Researcher: The target is acetyl-CoA decarbonylase/synthase complex subunit epsilon from Methanocaldococcus jannaschii.

Target sequence: MDERFIAYIPTAGSNVAHAEITSPTLVKMMIRRAKKPILILGENLEENEKELISKLIEKFNLKTIKTPEEMNLMAIMKYLASSDYDLALFTGITYYYLAQAATHLKQFSNVVTISIDKYYQPNTLYSFPNLSKEEYLDYLRKLLEG

Starting minibinder: SEEKEREARRRIRAALENFIRLLRNAPEFLANDLRAIIAEGGDDMAEEIEDALDIFNEDLRDIVREFKEQVRKALEEAAQ

Backbone model:
Amino acid sequence: MDERFIAYIPTAGSNVAHAEITSPTLVKMMIRRAKKPILILGENLEENEKELISKLIEKFNLKTIKTPEEMNLMAIMKYLASSDYDLALFTGITYYYLAQAATHLKQFSNVVTISIDKYYQPNTLYSFPNLSKEEYLDYLRKLLEG
Amino acid sequence: SEEKEREARRRIRAALENFIRLLRNAPEFLANDLRAIIAEGGDDMAEEIEDALDIFNEDLRDIVREFKEQVRKALEEAAQ
Repeated sequence: MDERFIAYIPTAGSNVAHAEITSPTLVKMMIRRAKKPILILGENLEENEKELISKLIEKFNLKTIKTPEEMNLMAIMKYLASSDYDLALFTGITYYYLAQAATHLKQFSNVVTISIDKYYQPNTLYSFPNLSKEEYLDYLRKLLEG
Repeated sequence: SEEKEREARRRIRAALENFIRLLRNAPEFLANDLRAIIAEGGDDMAEEIEDALDIFNEDLRDIVREFKEQVRKALEEAAQ
């Protein structure tokens, strides 16, 4: 059991039907502590958002899987559930698709799931709030600070 | 104006609450890291403890930077 990630879940097993709202600072804190973080990257990103995400991948040396291009989302969830990844970041994925997939991953694994998209995702453990396009760019830039 | 100053104070109070919340989180993360390192008891314990402390220091720098920026933005908007 990896106690480090249990500490990031403030009410593990209670009222986890909705994501805790998070911030760029808290996300960076969680990424720094992850032994094996991964980014699941969808297609629903604008060009300037993709540029910042690419910088984020480089900054934190993130393993990345593109969906659906490289692997469909449900297959990714099954893969993560039997893997040793301990933190999964999600962005650029259609809201409905991720909600269903994230619910499955929470049920079958202890992977810490964080949505770093501009649309709030209630089915991950953590999520950014709903953000305007400009606020989302500011959030991504804050992830790159430091 | 008075209304802009009132809004700035509200935003600064909210920034302070966020700062306090993050300052609670960071030591908890460190404590859990340290407990896991000690429980494992490996040959690399001293190095792993230093790494955990270095990460904690990075967290503190980010927490302080965020608070300063939130205060600065609130005051700049009140001056406009």

Modeller: The structures and binding effects, however plausible, are all computed rather than measured.

Researcher: Is the E58Q mutant predicted to bind more tightly than the starting design, our template?

Modeller: No, about as tightly, so the template stays. On binder helix 2, E58 packs against target R32 and forms a salt bridge with it. Glutamine keeps only the packing, while binder R21 and N25 pick up contacts near the target's N-terminus. This salt bridge seems dispensable.

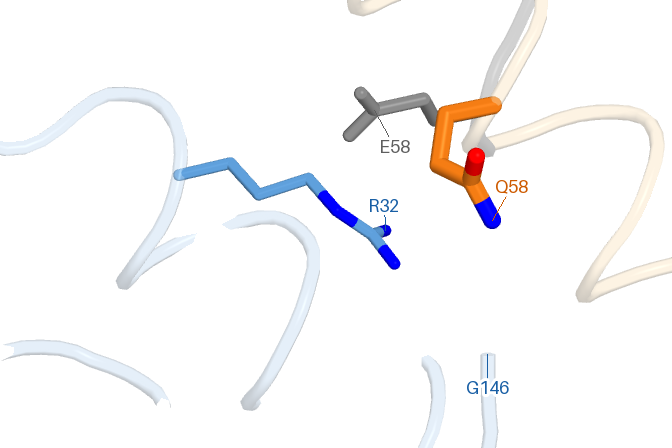
E58Q beside target R32 and G146, with the old side chain gray, the new one orange and target residues blue. These views use one predicted model apiece and draw its polar contacts as dashes; the text goes by what most predictions agree on, which may be fewer bonds.

Researcher: Is I55Y an upgrade or a downgrade for binding?

Modeller: A predicted downgrade, so I55 stays. This helix 2 isoleucine rests against target R32 and R33, whereas the mutant cannot be placed reliably. A bulky ring may fit poorly against those arginines.

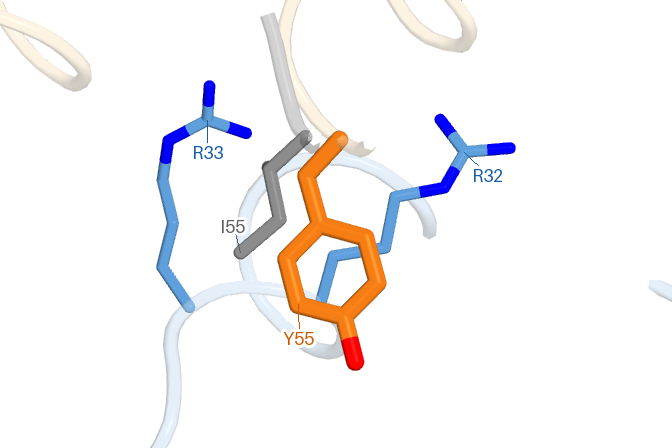
I55Y with target R32 and R33.

Researcher: How would you classify A36Y for affinity?

Modeller: Neutral in the prediction, and it is not kept. A36, on binder helix 1, has no stable contact, while tyrosine hydrogen-bonds to target K35. Binder R10 and A14 also gain contacts at the target's N-terminus, but binder E58 stops packing against target R32, with no net benefit.

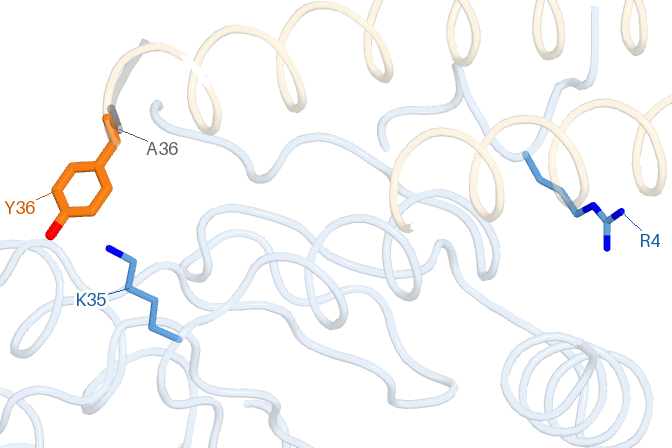
A36Y with target R4 and K35.

Researcher: What is your verdict on E66N?

Modeller: Neutral; modelled binding is flat and the template stands. E66, on binder helix 2, hydrogen-bonds to target T25, which the shorter asparagine only grazes. New contacts from binder L30 and A52 to target R33 may compensate.

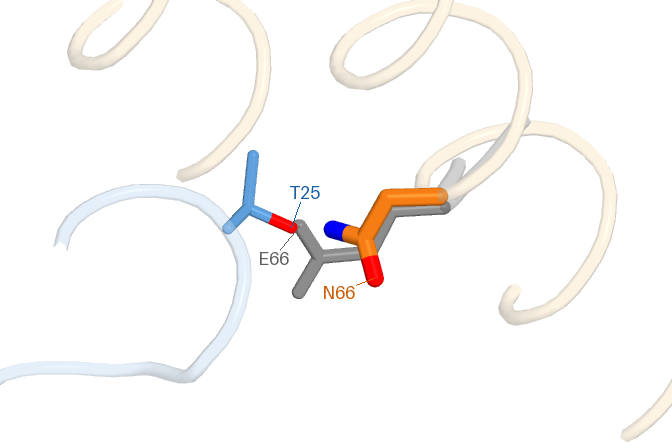
E66N with target T25.

Researcher: Does the binder's N32R mutation tighten binding?

Modeller: No, predicted binding is about the same, so it is set aside. Neither side chain at this helix 1 position engages the target consistently, which probably explains why the added charge matters little.

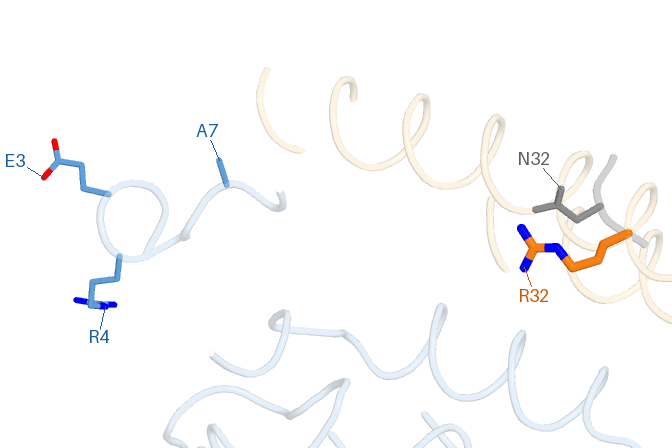
N32R with target E3, R4 and A7.

Researcher: Is F29M a step up or down?

Modeller: A slight step up in predicted binding, and it becomes the template. F29, on binder helix 1, lies against target L26, M29 and R33. Methionine retains the latter two contacts. Its flexible, nonpolar chain may fit more comfortably than a rigid ring, though the contacts alone don't explain the gain.

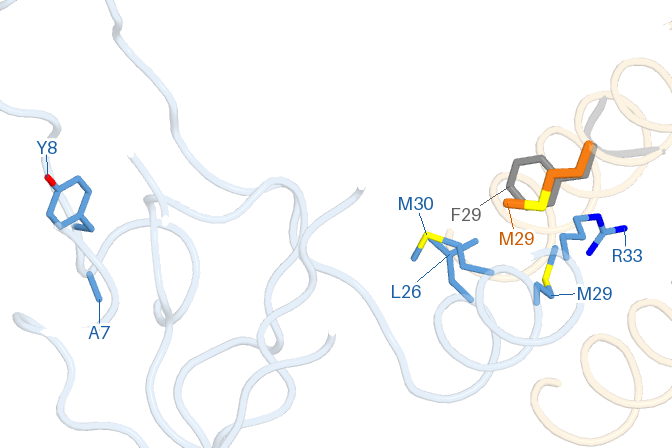
F29M with target A7, Y8, L26, M29, M30 and R33.

Researcher: Is N25L/A36R affinity-enhancing, affinity-reducing or neutral?

Modeller: Strongly enhancing in the prediction, and both helix 1 mutations enter the template. Binder N25 brushes target L26 and M29, while leucine brushes only L26. Arginine replaces an alanine with no lasting contact and puts a positive charge near target K35, which would normally be unfavourable. Leucine may suit its nonpolar neighbours better than asparagine, but these contacts don't account for so large a gain, and neither mutation can be credited alone.

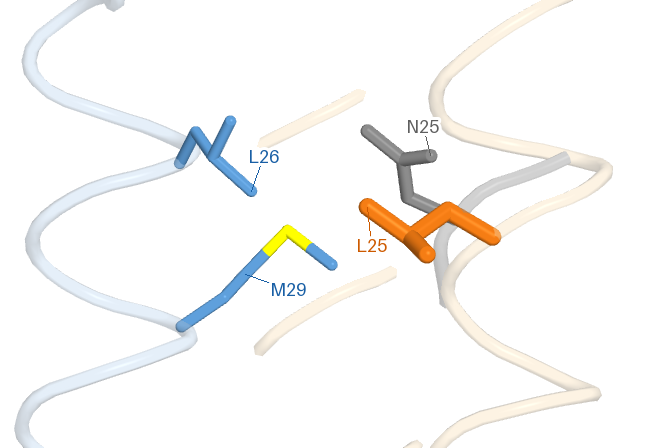
N25L with target L26 and M29.

Researcher: What verdict does I55Y get on this template?

Modeller: Unfavourable; predicted binding goes down, and I55 remains. Tyrosine packs against target R32 but loses isoleucine's contact with R33. New contacts elsewhere, to target M1 and M30, don't rescue it. Setbacks on both templates suggest that this spot prefers the smaller, branched side chain.

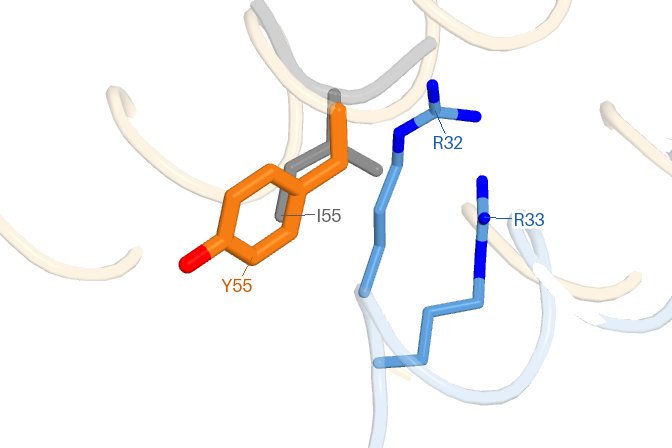
I55Y beside target R32 and R33.

Researcher: Does the L30T mutant bind more tightly than the template?

Modeller: Yes, it is predicted to, and it becomes the new template. L30, on binder helix 1, only skims target R33, whereas threonine hydrogen-bonds to it. A small polar side chain plausibly makes a better partner for the arginine's charged end.

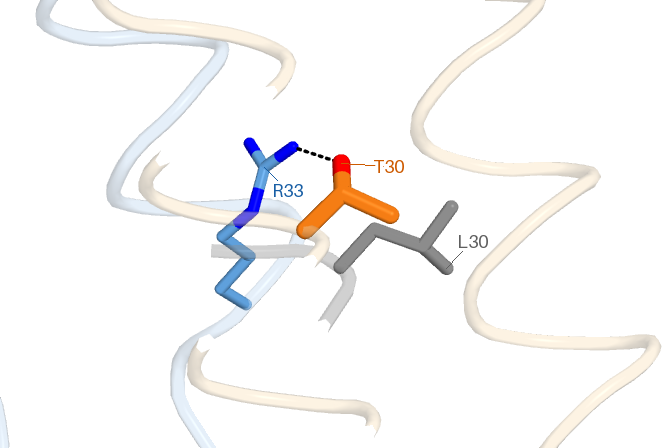
L30T with target R33.

Researcher: Is G42S an upgrade or a downgrade?

Modeller: Neither; it is a sideways move in computed binding, and G42 stays. This binder loop position has no persistent target contact as glycine or serine, so the added hydroxyl apparently contributes little.

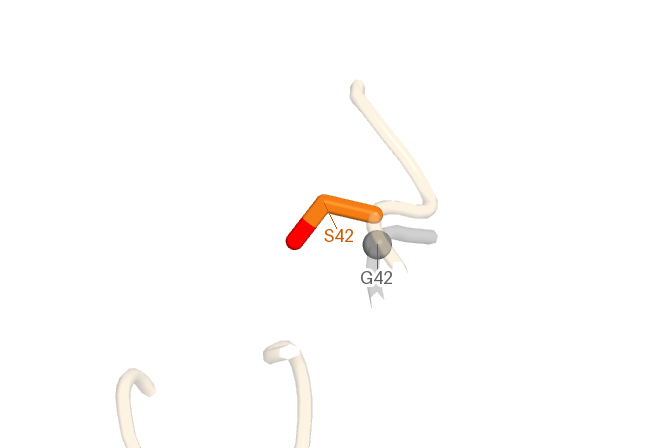
G42S, with no target residue close enough to draw.

Researcher: How do you classify R21K?

Modeller: Neutral for predicted affinity, so it is not adopted. R21, on binder helix 1, has no regular partner on the target, while lysine forms a salt bridge with target E20. Binder E28 and M29 gain packing against target A7 and Y8, respectively, but binder R36 nears the similarly charged target R4. These effects may offset one another.

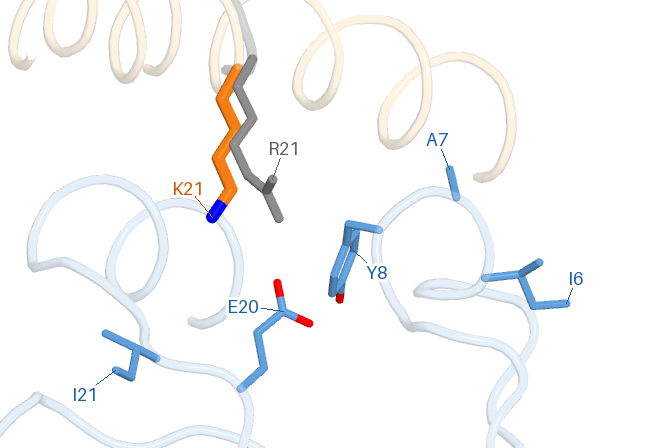
R21K with target I6, A7, Y8, E20 and I21.

Researcher: And the verdict on R21F?

Modeller: Neutral; expected binding is flat, and R21 remains. Unlike arginine, the ring settles against target A7 and I9, and binder E7, R10 and R13 reach target M1. Since neither a salt bridge nor nonpolar packing helps here, position 21 looks peripheral.

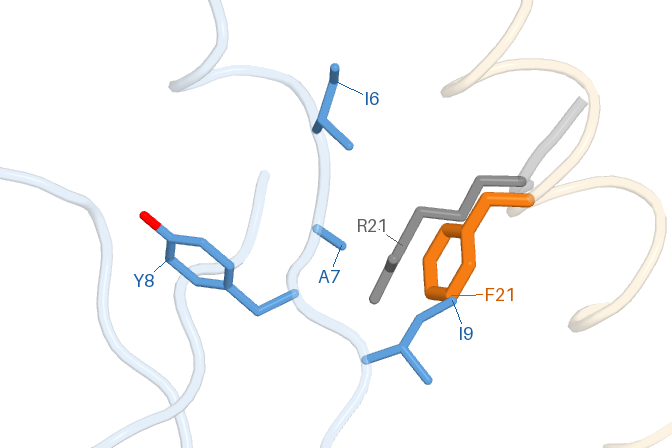
R21F with target I6, A7, Y8 and I9.

Researcher: Does N18V/D59Y give tighter binding than the template?

Modeller: No, predicted binding is far weaker, and the pair is dropped. N18, on binder helix 1, has no stable contact, but D59, on helix 2, packs against target M29 and forms salt bridges with target R32 and R33. The mutant has no dependable modelled position. Losing the acid that pairs with both arginines is the likelier cause, though the two mutations are not tested separately.

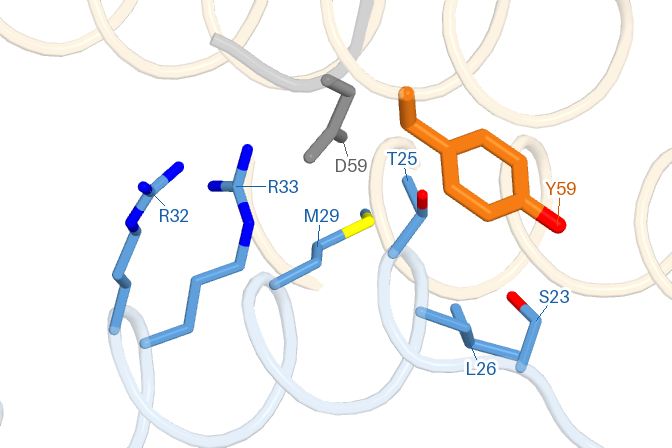
D59Y with target S23, T25, L26, M29, R32 and R33.

Researcher: On the current template, is E58Q an upgrade or a downgrade?

Modeller: Neither, by prediction, so E58 stays. Its packing and salt bridge with target R32 give way to a hydrogen bond. A neutral amide again seems adequate, perhaps because binder D59 and D62 already offer that arginine negative charge.

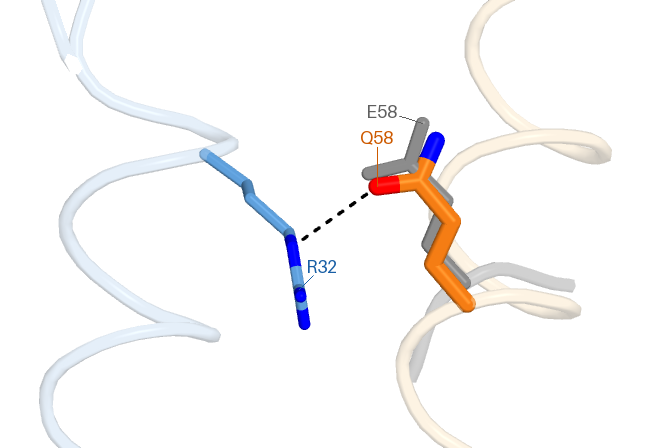
E58Q with target R32.

Researcher: Which affinity class does E66D/F67Y fall into?

Modeller: Neutral as modelled, leaving the template unchanged. On binder helix 2, the shorter aspartate gives up E66's hydrogen bond to target T25 and only lightly touches target T25 and K142. Neither ring at binder position 67 makes lasting contact. Together with E66N, this suggests that the hydrogen bond is optional.

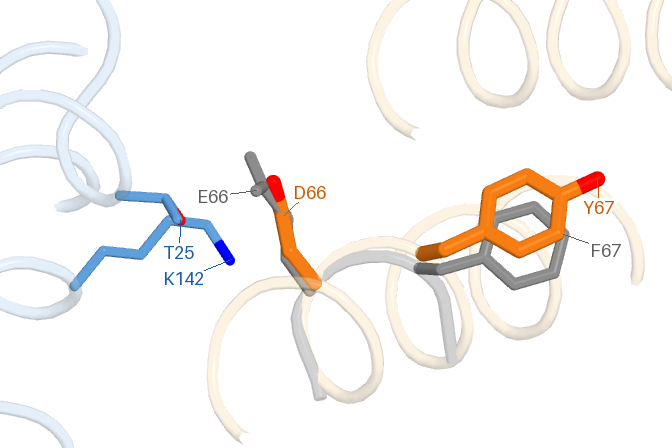
E66D/F67Y with target T25 and K142.

Researcher: What verdict would you give D62Q?

Modeller: Very unfavourable; predicted binding falls sharply, so D62 stays. This helix 2 aspartate forms salt bridges with target K28 and R32. Glutamine merely packs against the lysine and hydrogen-bonds to the arginine. The binder also shifts, bringing its E17 and R24 near target E3 and its R36 away from target K35. Polarity alone apparently cannot replace the negative charge here.

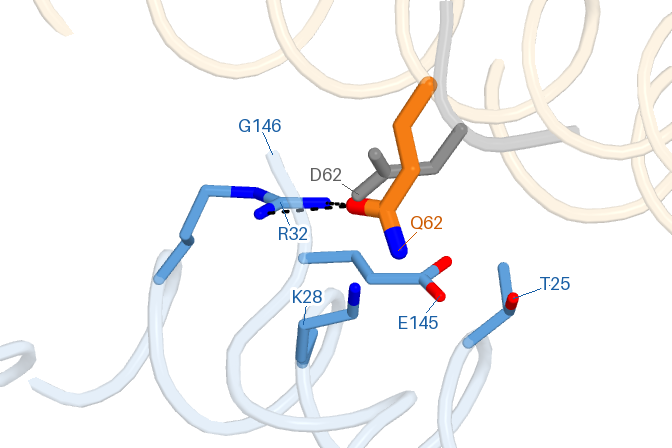
D62Q with target T25, K28, R32, E145 and G146.

Researcher: Which design is best overall?

Modeller: The N25L/F29M/L30T/A36R mutant, which is predicted to bind far better than the start and has a confidently modelled interface.

Final sequence: SEEKEREARRRIRAALENFIRLLRLAPEMTANDLRRIIAEGGDDMAEEIEDALDIFNEDLRDIVREFKEQVRKALEEAAQ

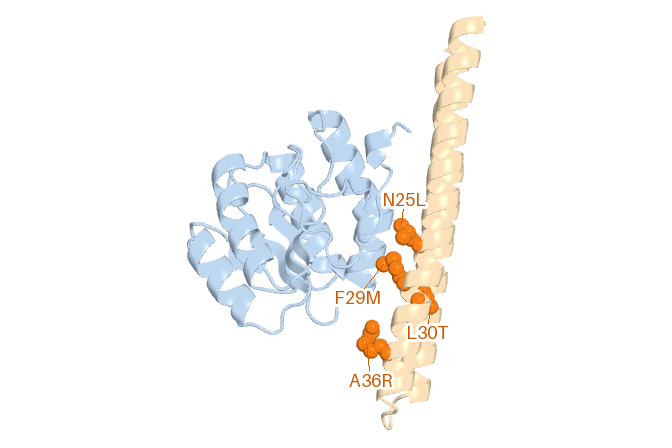
The final complex, with the target pale blue, the binder pale orange and side chains that differ from the start as orange spheres.

Researcher: What does this target want from a binder?

Modeller: The predictions favor acids facing the target's basic helical patch of K28, R32 and R33. The clearest case is binder D62, and probably D59, each pairing with two basic residues. Target R33 also takes a hydrogen bond from the beneficial binder T30 and a salt bridge from binder D33, which is untested.

Alongside these, they favor nonpolar side chains: binder L22 and L25 against target L26, binder M29 against target M29, M30 and R33, and binder I55 against the two arginines. The evidence supports binder L25 and R36 only as a pair.

Binder positions 21, 32, 42, 58, 66 and 67 tolerate the substitutions tried without predicted gain. Avoid tyrosine at 55, neutralizing D62 and probably replacing D59, and don't count on extra contacts near the target's N-terminus to improve predicted binding.